# Designing a minibinder against the NadR/Ttd14 AAA domain-containing protein

The most distinctive residue of this site is a glutamate, a negative charge on a loop among asparagines, small polar groups and greasy side chains. The target is the NadR/Ttd14 AAA domain-containing protein, and the binder is a 66-residue helical minibinder.

Target sequence: MSFVINLIGGPGAGKSTTAAGVFFLLKLLNVRCELVTEFAKELTYDENWSDLKRQLYVTAEQERRQRRLVGKVDFIVTDSPLLLGVAYVSDGRERHAVEQSARSLFNSYNNLNFIIERVKPYQPYGRKQTEEEARAIDQRLFDDVFARESLIPIRGDETAAKTVLQVLSNMGLLPELYDTYGTPN

Starting design: MKKKIRRLLRSNLEIFVIADFYERNVEKKNPREVRFFRRLLRRFGLTPSDVREVKKEYRKYIRELR

That glutamate is E149. Around it lie the target's N107, N110, N111 and N170, its S150, and a hydrophobic set including M1, F3, I152, M171 and L173. In the starting design, binder helix 2 supplies most of the contacts, and R24 forms a salt bridge with E149. Helix 3 covers M1 and L173, while helix 4 and the C-terminus add a few more. Every pose and every verdict on binding here is computed; none has been measured.

## 1. E14S, E27K and R43K

The first design changes E14 to S and E27 to K on helix 2, and R43 to K on helix 3. Its predicted binding is reduced, so the starting design stays the best so far. E14 rests against the target's V167, N170 and M171 and hydrogen-bonds to N170; S14 keeps only M171. K43 holds G172 more weakly than R43 did, and position 27 meets nothing before or after. Serine is probably too short to replace glutamate's reach, though the three changes are not separated.

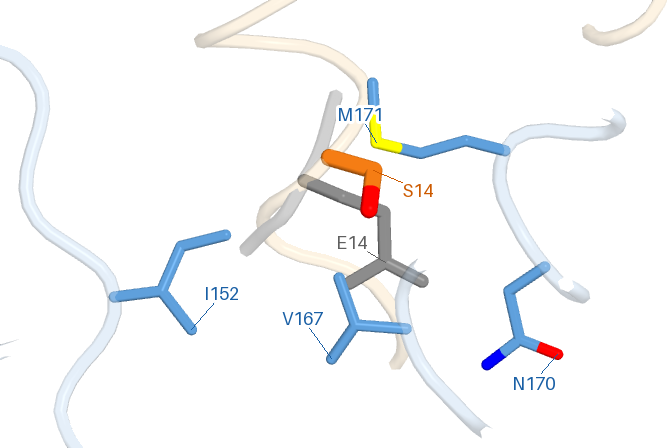
E14S beside target residues V167, N170 and M171, with the old side chain in gray, the new one in orange and the target in blue. Each close-up shows one of several predicted models, with close polar atoms joined by dashes; the text goes by what most predictions agree on, which may be fewer bonds.

## 2. D20G, F36L and R43Q

This design, also built on the start, combines D20G on helix 2 with F36L and R43Q on helix 3. It falls far behind in the prediction and is set aside. Before the changes, D20 sits lightly near S150, F36 covers M1 and L173, and R43 lies on G172. Afterwards the model does not settle on a reliable arrangement, so there are no new contacts to compare. Glycine is flexible and may loosen helix 2, but no single change can be blamed.

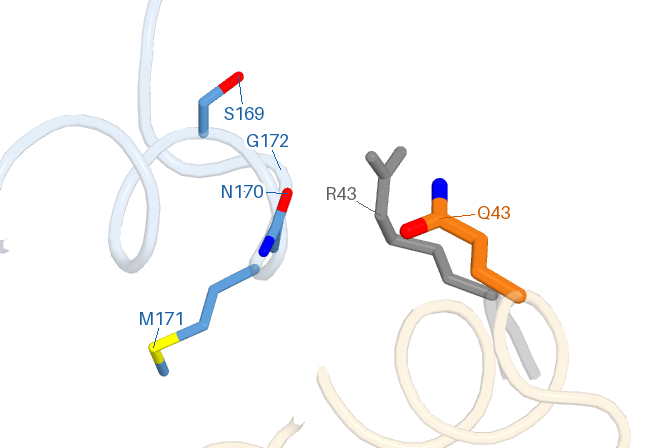
R43Q near target residues N170, M171 and G172.

## 3. F16S

One change on helix 2, F16S, is made to the starting design. The modelled interaction gets much stronger, and this becomes the best design so far. F16 lies against the target's S150; S16 instead hydrogen-bonds to S150 through both its backbone and its side chain. Nearby, L13 reaches P153, Y58 meets S150, and R43 hydrogen-bonds to the backbone of N170. A small polar residue probably lets the helix meet polar S150 more closely than a bulky ring does. Since the change is alone, the gain belongs to it.

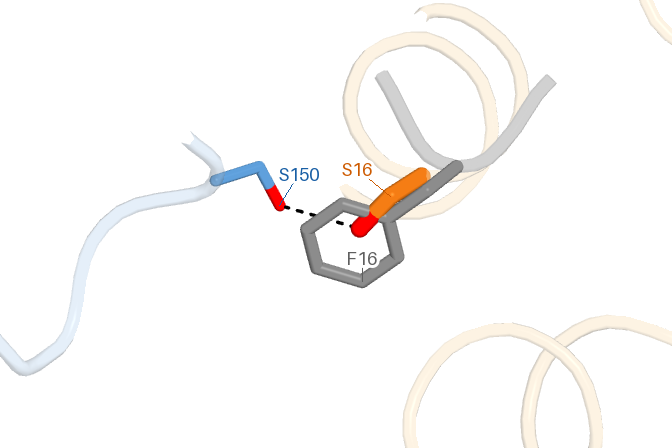
F16S facing target residue S150.

## 4. V17M and R43L

On top of F16S, this design adds V17M on helix 2 and R43L on helix 3. Predicted binding is essentially unchanged, so the F16S design remains the best. V17 touches only I152, whereas the longer M17 spreads over L112, N113, S150, L151 and I152. In exchange, L43 loses R43's hydrogen bonds to the backbone of N170 and M171, and L13 lets go of P153. The likely reading is a trade: more greasy contact at one end, less polar contact at the other.

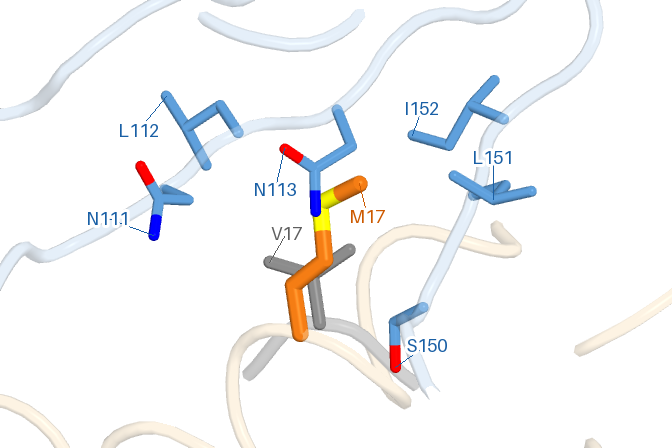
V17M among target residues L112, S150, L151 and I152.

## 5. R24H and F36V

Here R24H on helix 2 joins F36V on helix 3, again on the F16S design. The result is far behind in the prediction, and the best design so far stands. R24 has only light contact with N107 and Y109 in this background, and H24 has none that lasts. V36 still covers M1 but no longer reaches L173. These are modest losses, and they do not explain so large a drop; nor can it be assigned to either change.

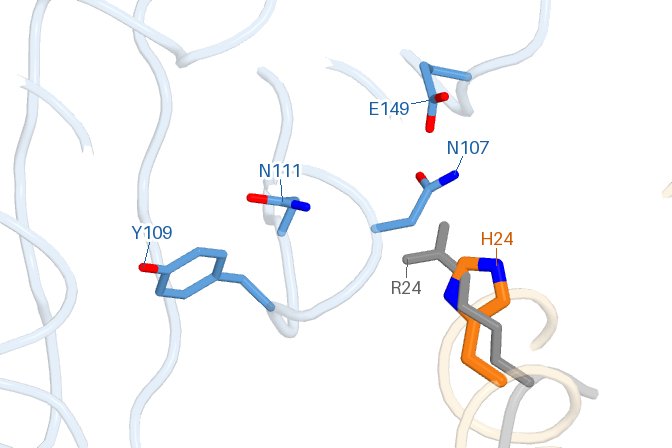
R24H near target residues N107, Y109 and E149.

## 6. E14R

A single change, E14R on helix 2, is tried on the F16S design. The modelled interaction becomes much weaker, and the change is not kept. E14 touches V167 and M171 and hydrogen-bonds to N170. R14 turns to the backbone of N170 and leaves V167, while R43 loses its contacts with N170, M171 and G172. New contacts from R24, N25 and K28 to N107, N110 and S108 do not compensate. Two positive side chains, R14 and R43, probably compete and repel around N170.

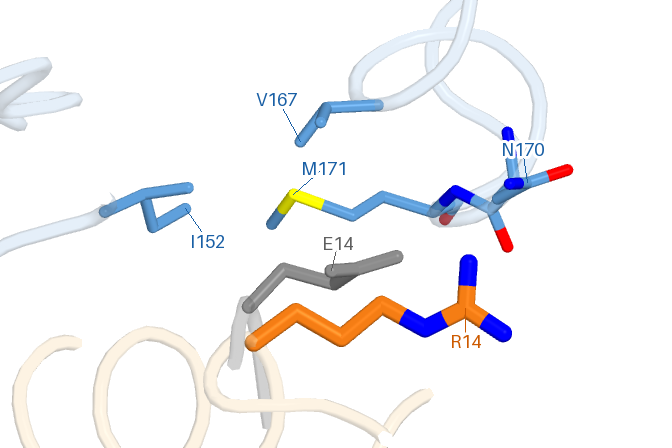
E14R beside target residues V167, N170 and M171.

## 7. V17T and K28R

This design makes two changes on helix 2 of the F16S design, V17T and K28R. It comes out ahead in the prediction, and both changes are carried forward. V17's contact with I152 gives way to a looser touch by T17 on N111, L112, S150 and I152. K28 only grazes N107, while R28 hydrogen-bonds to that residue's backbone. Arginine's larger polar head, with more hydrogen-bonding groups than lysine's, may account for the gain, but the pair is never split.

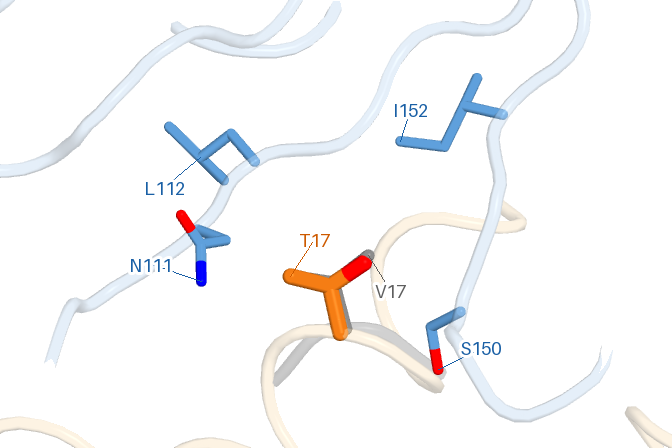
V17T near target residues N111, L112, S150 and I152.

## 8. E14Y and I62M

With F16S, V17T and K28R in place, E14Y on helix 2 is paired with I62M on helix 4. Predicted binding stays level, and neither change is adopted. Y14 gives up E14's hydrogen bond to N170 but lies over I152, V167, N170 and M171. M62 touches F142 just as I62 did. R43 again loses N170, M171 and G172, as it did beside R14, yet this time without a penalty. Tyrosine's broad, uncharged ring probably repays what is lost.

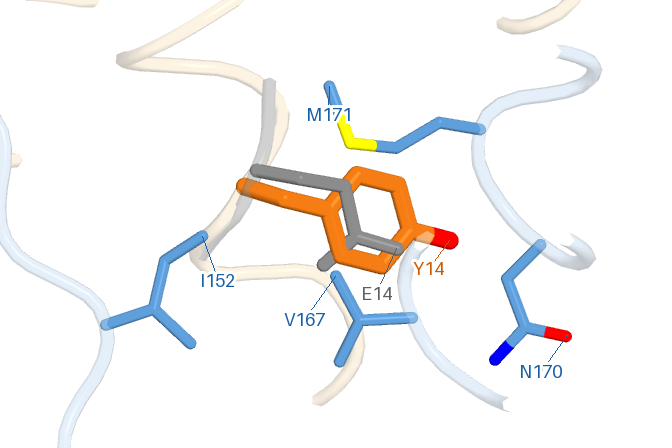
E14Y beside target residues I152, V167, N170 and M171.

## 9. R28S and R43Y

R28S on helix 2 and R43Y on helix 3 are made to the same best design. Predicted binding is reduced, so both arginines stay. R28 loses its hydrogen bond to the backbone of N107, since S28 reaches nothing. Y43 keeps only a faint touch on N170 in place of R43's hydrogen bonds and its contacts with M171 and G172. E14 also loses its hydrogen bond to N170, though R24 picks up the backbone of N107. Serine is probably too short here, but the two changes share the result.

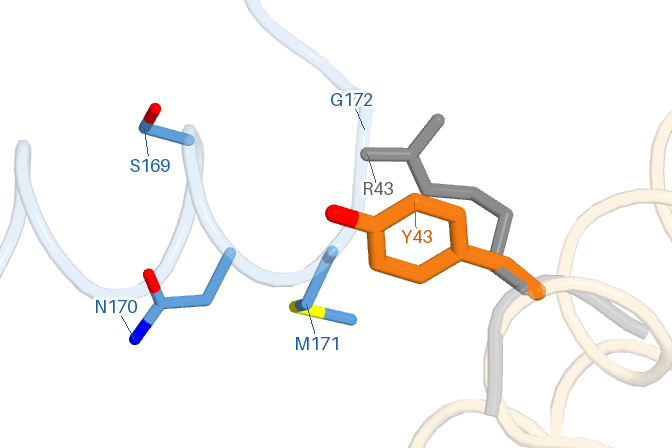
R43Y near target residues N170, M171 and G172.

## 10. D20Q, F21N and E33H

Three changes go into the best design so far: D20Q and F21N on helix 2, and E33H on helix 3. The modelled interaction gets stronger, and all three are kept. D20 hydrogen-bonds to S150; Q20 does so to the backbone of R148 and S150 and also lies against E149. F21 covers F3, N110, N111 and L112, while N21 keeps N110 and hydrogen-bonds to the backbone of N111. H33 stays on M1 and adds a hydrogen bond to N110. Removing D20's negative charge beside E149 probably helps, but the three gains are not separated.

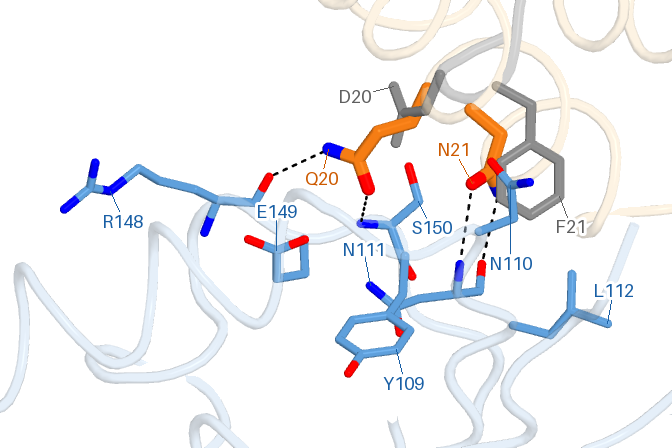
F21N and D20Q among target residues N110, N111, R148, E149 and S150.

## 11. N12T and V54I

The next design adds N12T, in the loop before helix 2, and V54I on helix 4. It comes out behind in the prediction, and the previous best stands. N12 only brushes N170 and T12 does not touch the target; position 54 has no contact either way. Elsewhere, E14, T17 and R66 gain contacts while R43 loses M171. The contacts do not explain the decline.

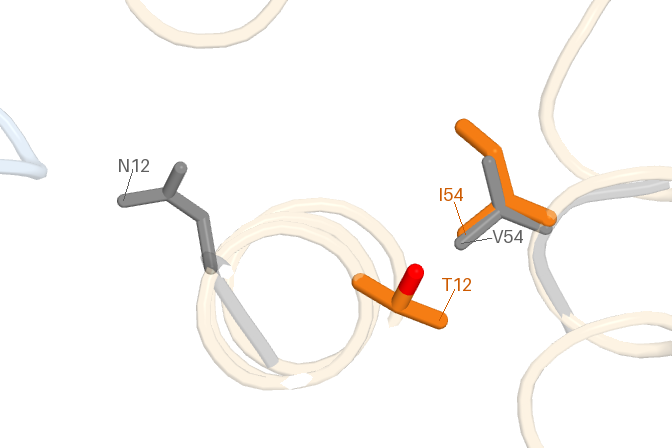
N12T and V54I, with the old binder laid onto the new pose and no target residue close enough to be drawn.

## 12. H33Q

This design makes one change on helix 3, H33Q. Predicted binding is unchanged, and H33 is retained. Both side chains rest on M1 and hydrogen-bond to N110. The target seems to accept either uncharged polar group here, so histidine's ring is probably not essential.

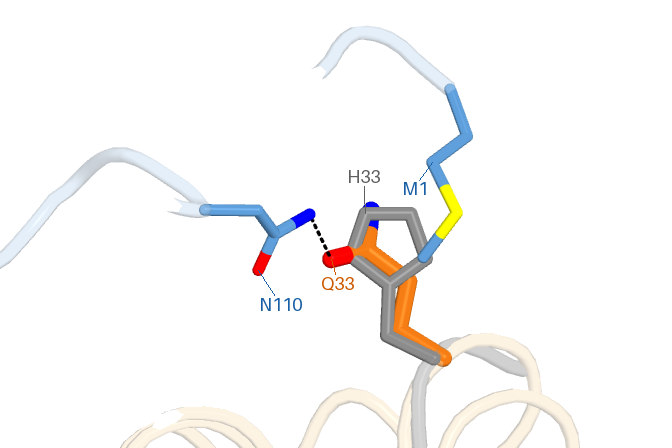
H33Q beside target residues M1 and N110.

## 13. R24Q, F37Y and L65Y

R24Q on helix 2, F37Y on helix 3 and L65Y on helix 4 are combined. The prediction puts this design level with the best so far, which is kept. Q24 loses R24's hydrogen bond to N107 and its salt bridge with E149. Y37 holds F3 and N110, adding M1 and a hydrogen bond to N110, while Y65 gains P153 and a hydrogen bond to E117. The tyrosines' hydroxyls may offset the lost charge pair.

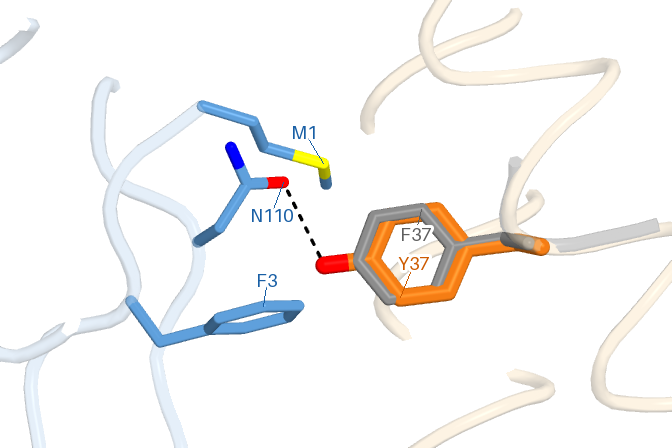
F37Y near target residues M1, F3 and N110.

## 14. L13S

One helix 2 change, L13S, is tested alone. Predicted binding holds steady, and L13 remains. Both residues make only slight contact with L151, I152 and P153, and E14 now also reaches I152. With so little contact to lose, the smaller side chain probably costs little.

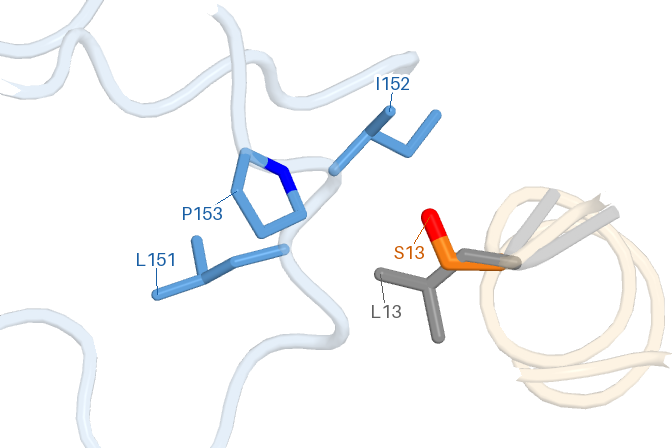
L13S near target residues L151, I152 and P153.

## 15. R24T

R24T, alone on helix 2, removes the arginine facing E149. Even so, the modelled interaction is about as strong as before, and the best design keeps R24. T24 only grazes N107, without the hydrogen bond or salt bridge. Q20 gains hydrogen bonds to E149 and S150, and R28 gains one to the backbone of S108. These probably make up for the missing charge.

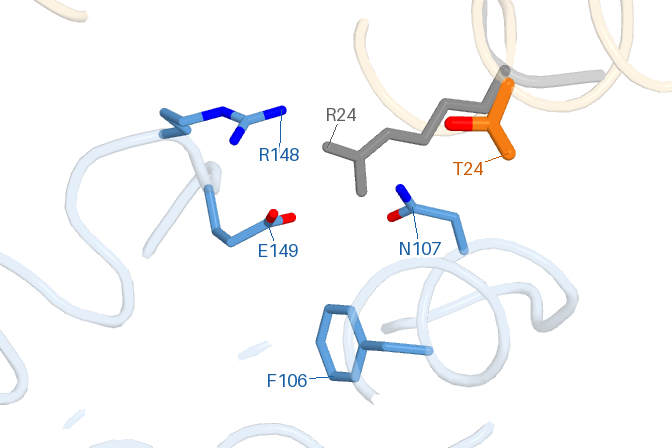
R24T near target residues N107, R148 and E149.

## 16. F36R

On helix 3, F36R is made alone. It neither gains nor loses in the prediction, so F36 stays. F36 covers M1, F3 and L173; R36 keeps M1 and F3 but drops L173, while L13 gains I152. Arginine's long carbon chain can probably still cover part of this greasy patch.

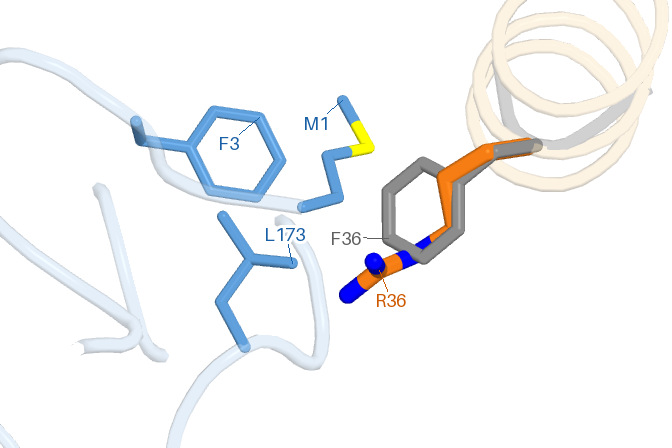
F36R beside target residues M1, F3 and L173.

## The final design

The overall best is the design from trial 10, carrying F16S, V17T, K28R, D20Q, F21N and E33H. It is predicted to bind far better than the start.

Final design: MKKKIRRLLRSNLEISTIAQNYERNVERKNPRHVRFFRRLLRRFGLTPSDVREVKKEYRKYIRELR

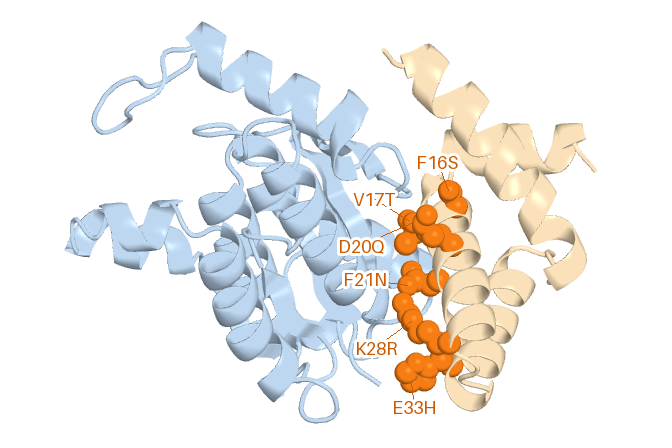
The whole final complex, with the target in pale blue, the binder in pale orange and the side chains changed from the start as orange spheres.

## What this target wants from a binder

The predictions favor a polar helix 2 against the loop around E149 and S150. Position 16 gives the clearest lesson: small, polar serine suits S150, and a bulky aromatic there is best avoided. Position 14 favors glutamate, which can hydrogen-bond to N170. Tyrosine looks tolerable, but a positive charge is strongly disfavored.

Long polar side chains look useful at positions 20 and 28, where Q20 and R28 reach backbone on the target, and N21 does the same beside them. Each arrived with other changes, so this is a lean rather than proof. Position 33 accepts histidine or glutamine equally well. R43 is worth keeping: no design that replaces it comes out ahead, though it was never changed alone.

The greasy patch of M1, F3 and L173 wants cover from helix 3, through F36 and F37, yet arginine at 36 and tyrosine at 37 appear acceptable. The salt bridge from R24 to E149 looks optional once Q20 is in place, and L13 can be trimmed. Glycine at 20 is a risk the predictions do not isolate, and changes away from the interface, such as N12T with V54I, can still cost predicted binding.